The target is a YokE-like PH domain-containing protein from Erysipelothrix, or possibly one domain of it: MKLKLDKQYLTELMQTYGTPGVESHAIYAVQQKAFTVTMSPKILILEPNVIVILSLHPFSLKVNSVETYRLDGNTQVIAKRGILFYKLKLKVNGKKVFKANVNKTVMGLNDIQKPGIQALLKY

The starting binder is a nanobody: QVQLVESGGGLVQAGGSLRLSCAASGRISSNYVMGWFRRAPGKEREFVATIYWGSPETFYTDSVKGRFTISRDHAKNTVSLQMNSLRPEDTAVYYCAALRYNYGGGSLFEIDYWGQGTRVTVSA

The two are predicted to dock like this:
Amino acid sequence: MKLKLDKQYLTELMQTYGTPGVESHAIYAVQQKAFTVTMSPKILILEPNVIVILSLHPFSLKVNSVETYRLDGNTQVIAKRGILFYKLKLKVNGKKVFKANVNKTVMGLNDIQKPGIQALLKY
Amino acid sequence: QVQLVESGGGLVQAGGSLRLSCAASGRISSNYVMGWFRRAPGKEREFVATIYWGSPETFYTDSVKGRFTISRDHAKNTVSLQMNSLRPEDTAVYYCAALRYNYGGGSLFEIDYWGQGTRVTVSA
Repeated sequence: MKLKLDKQYLTELMQTYGTPGVESHAIYAVQQKAFTVTMSPKILILEPNVIVILSLHPFSLKVNSVETYRLDGNTQVIAKRGILFYKLKLKVNGKKVFKANVNKTVMGLNDIQKPGIQALLKY
Repeated sequence: QVQLVESGGGLVQAGGSLRLSCAASGRISSNYVMGWFRRAPGKEREFVATIYWGSPETFYTDSVKGRFTISRDHAKNTVSLQMNSLRPEDTAVYYCAALRYNYGGGSLFEIDYWGQGTRVTVSA
């Protein structure tokens, strides 16, 4: 059981849920769902043509669900810079399908998070 | 500073019940999450149940859902864990914890305070 993400677990998630042989990056993000004070931790696996979103249990960090978004001409990745995080939106056919805050820094994981943010911004 | 003191542990037969209590000595901010973690012999500490101090939202690990109920009492400044239908695998030291949301870390929550633990032994 883990209360904190580490590099080993993140690597395992990328190997399990990423596309084999494809260069990828990972970023940690947090979503606040409507009608709750609970923050929902997310791992986004960023591939050239796909974004995989892993929703994690906030206390066990086990994967609760997986969403996959293909990046084609109908998909927009929008990241707006804020003070502590980037505000990320994914739109498909003009409809918002995902929104989260991407932490600019993640203690103990900045060597993964910061390059991952650069990859996010290049979409 | 907050000190957390657990009580209510003991020896119980499988199928029995126990109620753990955690008394806090100090103000608990409404943005804290209070919870129970356990450490079985030879294993790492694991999440059991949490409750937001400022809202009724609760979370449980899968193995205790439907058997354990976490609750809070603001007037007594306590968090409780009602443990029903106990099994030998529930044998552990149970720890109360206070968790704060961690906006900048690699975890969603940071544990600010731990209790000393109370032992629960469930015999076959």

The site is largely hydrophobic. Target Phe59 sits among binder Val33, Phe47, Thr50, Phe59, Leu99 and Phe109. CDR2 meets the target loop from Thr36 to Thr38, while CDR3 covers target Met39 and Pro41 and reaches the N-terminal segment. Numbering is sequential along each chain and follows no antibody scheme. All structures and binding changes here are computed, with nothing measured at the bench. Each mutant is built on the best design so far, called the reference, and compared with it.

## Mutant 1

With Ser55His/Tyr101Phe/Gly104Phe/Gly105Ser, the nanobody is predicted to bind far more strongly, and this becomes the reference. Where Gly104 only grazes the target, Phe104 lies against target Leu84 and makes a main-chain hydrogen bond with Met107. His55 settles onto target Val37, Phe101 keeps the contact with target Met39, and Ser105 stays peripheral. The new hydrophobic anchor at 104 is a plausible contributor, though no replacement is tested alone.

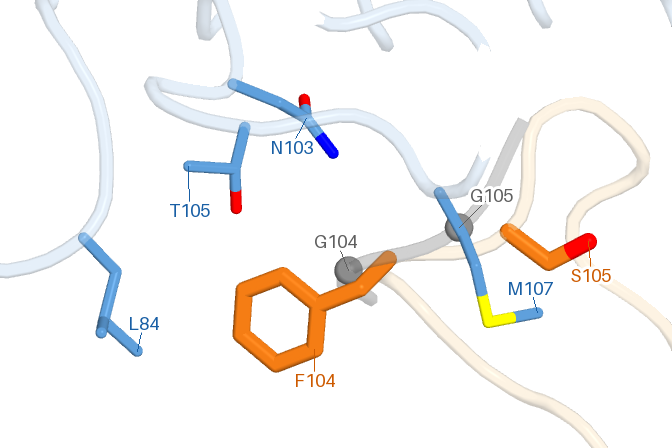
Gly104Phe and Gly105Ser, with old side chains gray, new ones orange, and target Leu84, Asn103, Thr105 and Met107 blue. The close-ups each come from a single predicted structure, whose polar contacts are dashed; a bond that most other predictions lack is treated as absent in the text.

## Mutant 2

Phe101Tyr/Phe104Gly/Leu108Val is modelled as a worse binder than the reference. Returning to glycine at 104 gives up target Leu84 and Met107. The shorter Val108 meets target Lys4 instead of the Val30, Met39 and Pro41 that leucine covers. Either ring at 101 reaches target Met39, so the cost probably lies in the other replacements.

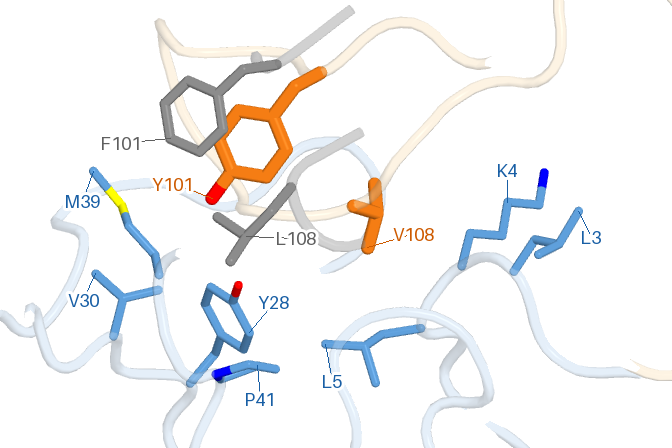
Leu108Val and Phe101Tyr beside target Lys4, Val30, Met39 and Pro41.

## Mutant 3

With Glu57Leu/Phe59Trp/Leu108Val/Ile111Val present, the binder's hold is expected to loosen greatly. No reliable pose emerges, so only the old contacts can guide us. Leucine cannot reproduce the side-chain hydrogen bonds from Glu57 to target Thr36, Val37 and Thr38. Tryptophan may crowd target His57 and Pro58, and both valines shorten hydrophobic side chains that rest on the target.

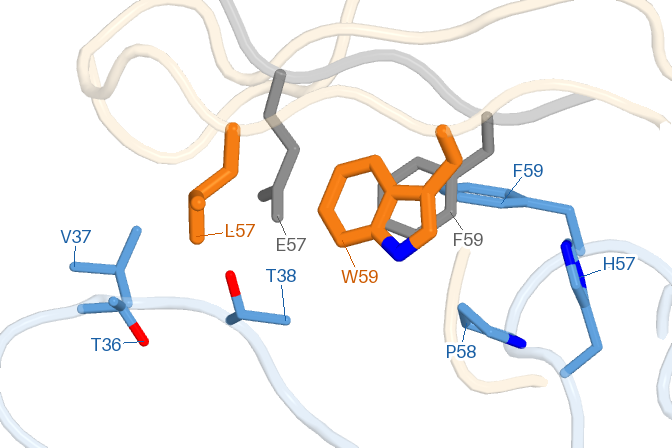
Phe59Trp and Glu57Leu with target Thr36 to Thr38 and His57 to Phe59.

## Mutant 4

Asn31Asp/Gly106Ala/Phe109Trp should, by prediction, bind more tightly than the reference, and takes its place. Gly106 is only loosely engaged, whereas Ala106 nestles against target Leu5, Gly108 and Leu109, with main-chain hydrogen bonds to Leu5 and Met107. Trp109 keeps target Phe59, trades Thr38 for Leu3, and bonds to the Pro58 backbone, which an indole NH can do and a phenyl ring cannot. Asp31 merely brushes target Val37.

CDR2 also shifts. Binder Glu57 exchanges its hydrogen bond to target Thr36 for a salt bridge to Lys33, binder Tyr52 moves its bond from target Thr38 to the Met39 backbone, and binder His55 moves from target Val37 to Thr36.

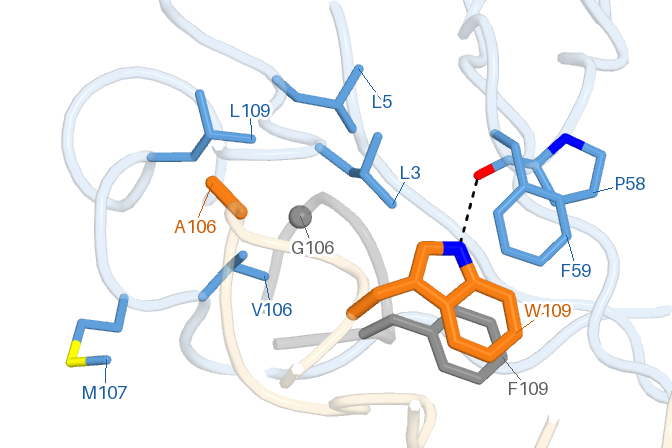
Gly106Ala and Phe109Trp among target Leu3, Leu5, Pro58, Phe59 and Met107.

## Mutant 5

If the binder carries Ser30Asp/Tyr103Pro/Trp109Phe, it is predicted to bind far less strongly. Phe109 still lies on target Pro58 and Phe59 but lacks the hydrogen bond and the Leu3 contact. Pro103 preserves the backbone bond to target Asn103, though its ring may constrain CDR3 awkwardly. Position 30 has little contact to lose.

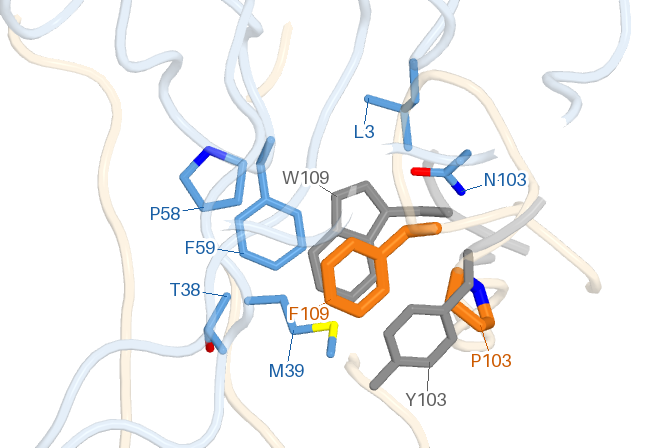
Tyr103Pro and Trp109Phe with target Leu3, Pro58, Phe59 and Asn103.

## Mutant 6

Tyr103Ala/Leu108Gly is computed to be a poorer binder than the reference. Ala103 retains the backbone bond to target Asn103. Gly108, however, loses leucine's packing against target Leu5, Tyr28 and Pro41, along with its main-chain bond to Leu3. Leaving that hydrophobic patch uncovered is a likely cost.

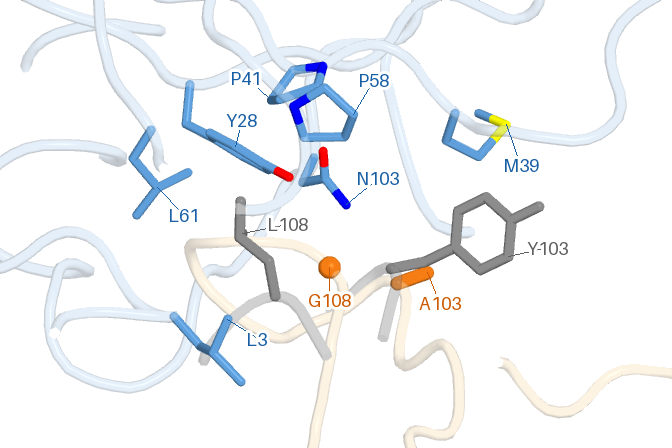
Leu108Gly and Tyr103Ala near target Leu3, Tyr28, Pro41 and Asn103.

## Mutant 7

Once His55Gly/Phe104Gly/Ala106Gly/Trp109Val is introduced, the predicted hold loosens sharply, and the binder cannot be placed with confidence. Every replacement trims a contacting side chain: His55 on target Thr36, Phe104 on target Leu84, Ala106 on target Leu5, and Trp109 on target Leu3 and Phe59. The glycines probably also make the loops harder to order.

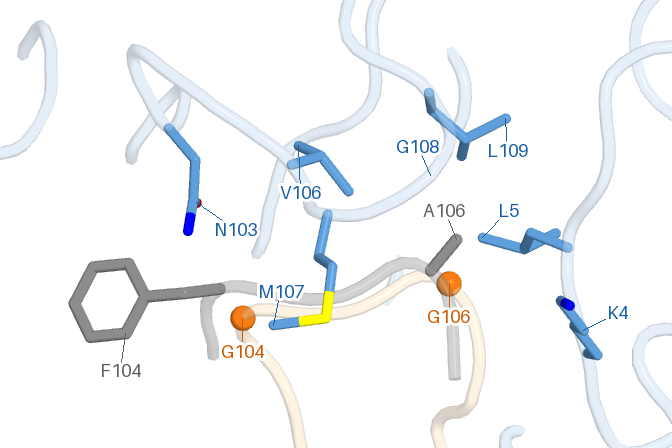
Ala106Gly and Phe104Gly beside target Leu5, Asn103 and Val106 to Leu109.

## Mutant 8

Gly54Ser/Ile111Met is expected to bind more tightly than the reference, and both replacements are carried forward. The direct contacts explain little, since Ser54 only skims target Val37 and Met111, like isoleucine, hardly reaches target Met1. Binder His55 gains a hydrogen bond to target Thr38, so the benefit may be indirect.

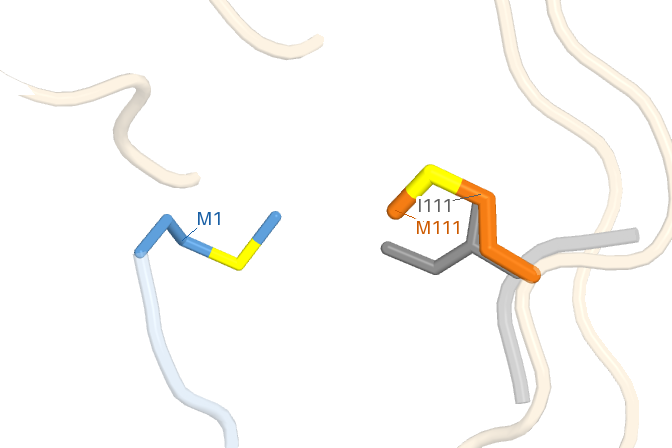
Ile111Met beside target Met1.

## Mutant 9

With Ala106Gly/Trp109Phe, the nanobody is predicted to bind much less strongly, and no dependable pose remains. The pair removes the methyl group near target Leu5 and the indole that bonds to target Pro58. Because Asp31 stays, this suggests that one or both CDR3 replacements matter to the gain in mutant 4. The contacts do not explain why the fall is so steep when mutant 1 tolerates Gly106 and Phe109.

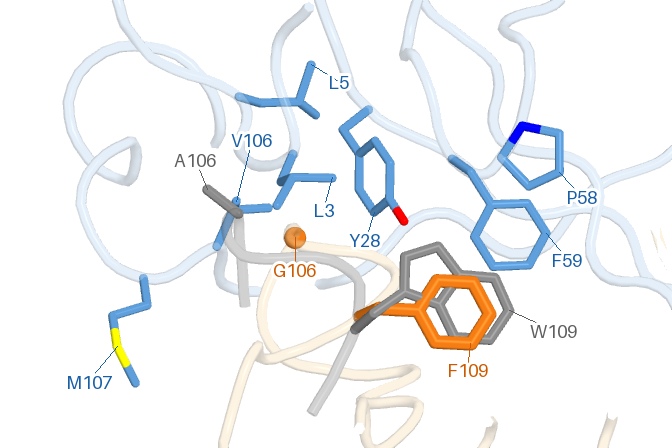
Ala106Gly and Trp109Phe with target Leu3, Leu5, Pro58, Phe59 and Met107.

## Mutant 10

Tyr103Ala/Trp109Phe is modelled as a weaker binder than the reference. In this reference, Tyr103 lies across target Val30, Met39 and Phe85, a surface alanine is too small to cover. Phe109 again loses target Leu3 and the bond to Pro58, and binder Phe37 and Glu44 let go of the target's N-terminus. The milder drop than in mutant 5 hints that Pro103 or Asp30 adds a penalty there, although the references differ.

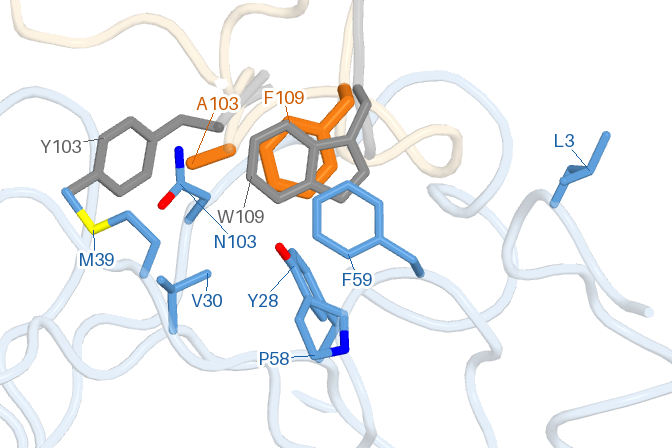
Tyr103Ala and Trp109Phe near target Leu3, Val30, Met39, Pro58 and Phe59.

## Mutant 11

With Phe101Tyr/Tyr103Phe/Ser105Gly/Ala106Gly in place, the computed hold slackens greatly, leaving no trustworthy pose. The aromatic replacements effectively move a hydroxyl from 103 to 101 over target Val30 and Met39. The glycines remove the packing of Ala106 and probably loosen the turn beside target Met107. These effects cannot be separated.

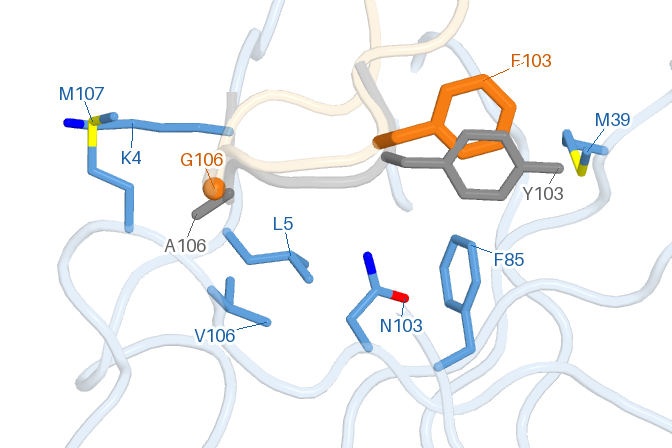
Ala106Gly and Tyr103Phe with target Leu5, Met39, Phe85 and Met107.

## Mutant 12

Asp31Leu/Thr50Pro/Phe104Trp/Leu108Phe is expected to bind far less tightly than the reference, and its placement is uncertain. Phe104 already fits against target Leu84 and Phe85, and Leu108 against target Leu5, Tyr28 and Pro41, so bulkier residues may clash. Proline may also disturb the strand that holds binder Thr50 against target Phe59.

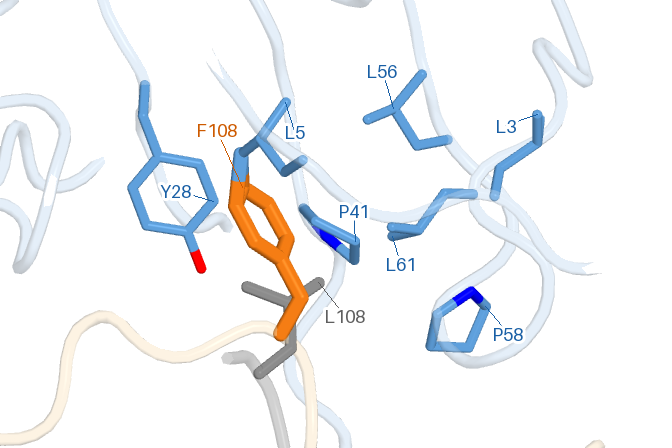
Leu108Phe among target Leu3, Leu5, Tyr28 and Pro41.

## Mutant 13

If His55Phe/Ser107Leu is introduced, predicted binding becomes much weaker. Phenylalanine cannot make histidine's hydrogen bond to target Thr38, and it also slips off Thr36. The salt bridges from binder Glu57 and Asp62 to target Lys33 and Lys62 disappear, although CDR2 finds other hydrogen bonds. Position 107 stays at the fringe of target Leu3 and Lys4, so the visible changes point toward 55 without clearing Leu107.

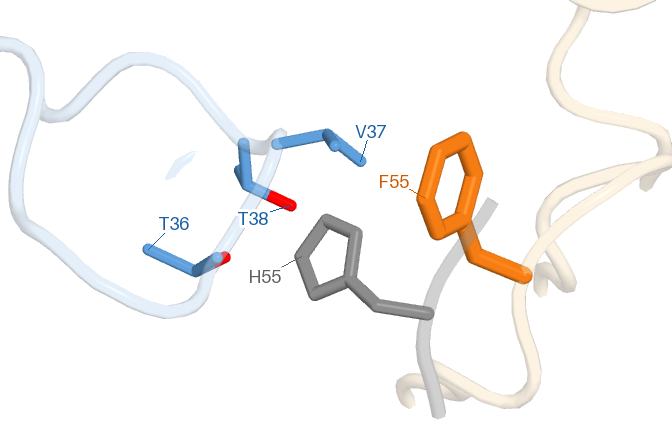
His55Phe beside target Thr36, Val37 and Thr38.

## Mutant 14

Thr50Tyr/His55Leu/Leu108Ile/Trp109Met is computed to be a far worse binder than the reference, with no settled pose. Leu55 and Met109 lack the ring nitrogens that bond to target Thr38 and Pro58. Tyr50 may crowd target Phe59, and the β-branched Ile108 may fit poorly against target Tyr28 and Pro41.

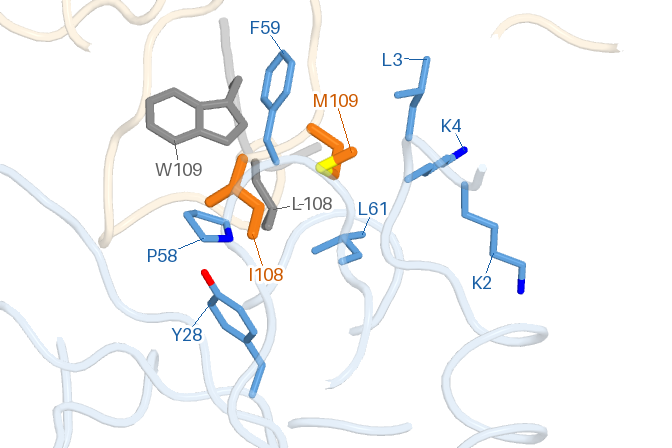
Leu108Ile and Trp109Met with target Leu3, Tyr28, Pro58 and Phe59.

## Mutant 15

With His55Gly/Ala106Gly present, the modelled hold loosens greatly. Gly55 loses target Thr36 and Thr38. Gly106 keeps its main-chain bonds to target Leu5 and Met107 but loses alanine's packing, which suggests that those bonds alone are not enough. Binder Leu108 also loses its bond to target Leu3, and binder Trp109 its packing there, so the disturbance seems to spread along CDR3.

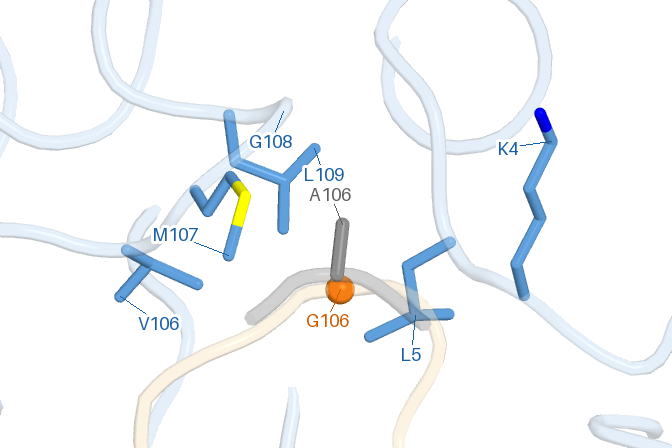
Ala106Gly beside target Lys4, Leu5 and Val106 to Leu109.

## Mutant 16

Glu57Asp/Phe59His/Leu108Met/Trp109Leu is predicted to bind much less tightly than the reference and gives no convincing pose. Aspartate keeps the charge but may fall short of target Lys33 and Thr38. His59 puts a polar ring where phenylalanine covers target His57, Pro58 and Phe59. Met108 reshapes a well-fitted side chain, and Leu109 offers neither the indole's breadth nor its NH.

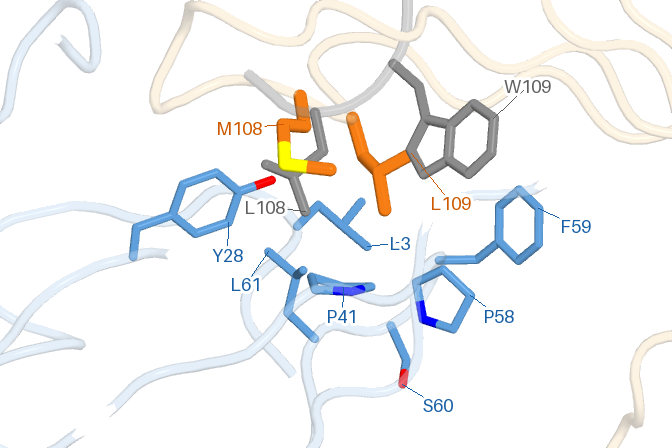
Leu108Met and Trp109Leu near target Leu3, Tyr28, Pro41, Pro58 and Phe59.

## Mutant 17

With Ser30Thr/Tyr103Ala/Phe104Pro/Ser105Gly, the nanobody is expected to bind far less strongly, and its pose is unresolved. The rings covering target Val30, Met39, Leu84 and Phe85 are removed together, and a proline followed by glycine may redirect the backbone beside target Met107. Binder Ser30 is marginal to the interface and probably matters less.

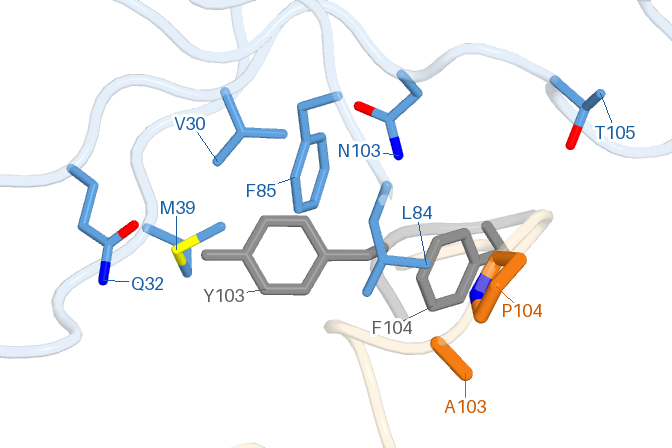
Phe104Pro and Tyr103Ala with target Val30, Met39, Leu84 and Phe85.

## What the predictions favor

The best design is mutant 8, predicted to bind far more strongly than the start and modelled with a confident interface. It carries Asn31Asp/Gly54Ser/Ser55His/Tyr101Phe/Gly104Phe/Gly105Ser/Gly106Ala/Phe109Trp/Ile111Met.

Its sequence is: QVQLVESGGGLVQAGGSLRLSCAASGRISSDYVMGWFRRAPGKEREFVATIYWSHPETFYTDSVKGRFTISRDHAKNTVSLQMNSLRPEDTAVYYCAALRFNYFSASLWEMDYWGQGTRVTVSA

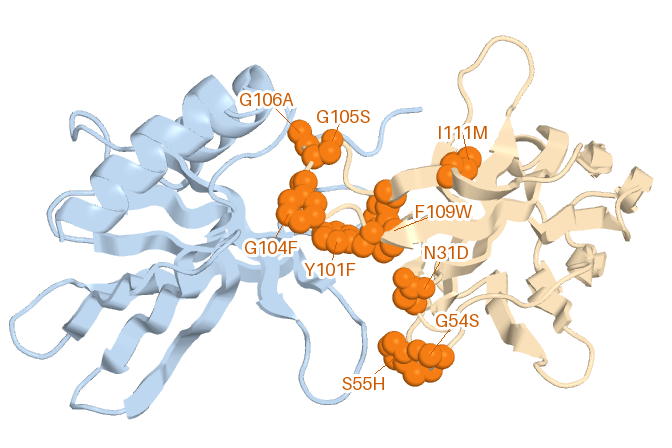
The final complex, with the target pale blue, the binder pale orange, and side chains that differ from the start as orange spheres.

Since replacements always come in groups, each positional preference is an inference. The predictions favor a hydrophobic CDR3 whose backbone bonds to target Leu3, Leu5, Asn103 and Met107. Aromatic rings at binder 101, 103 and 104 cover the target surface from Val30 and Met39 to Leu84 and Phe85. Alanine suits binder 106 against target Leu5, and leucine suits 108 over target Tyr28 and Pro41. Tryptophan at 109 spans target Leu3 and Phe59 while bonding to Pro58.

In CDR2, the preference is partly polar: binder His55 and Glu57 engage target Thr38, the glutamate also reaches target Lys33, and binder Tyr52 bonds to the target Met39 backbone. Binder Val33, Phe47, Thr50 and Phe59 cradle target Phe59 and seem best kept.

The predictions disfavor designs that return glycine to binder 104 through 106, put proline at 50, 103 or 104, reshape Leu108, shrink Tyr103 or Trp109, or remove the hydrogen-bonding side chains at 55 and 57.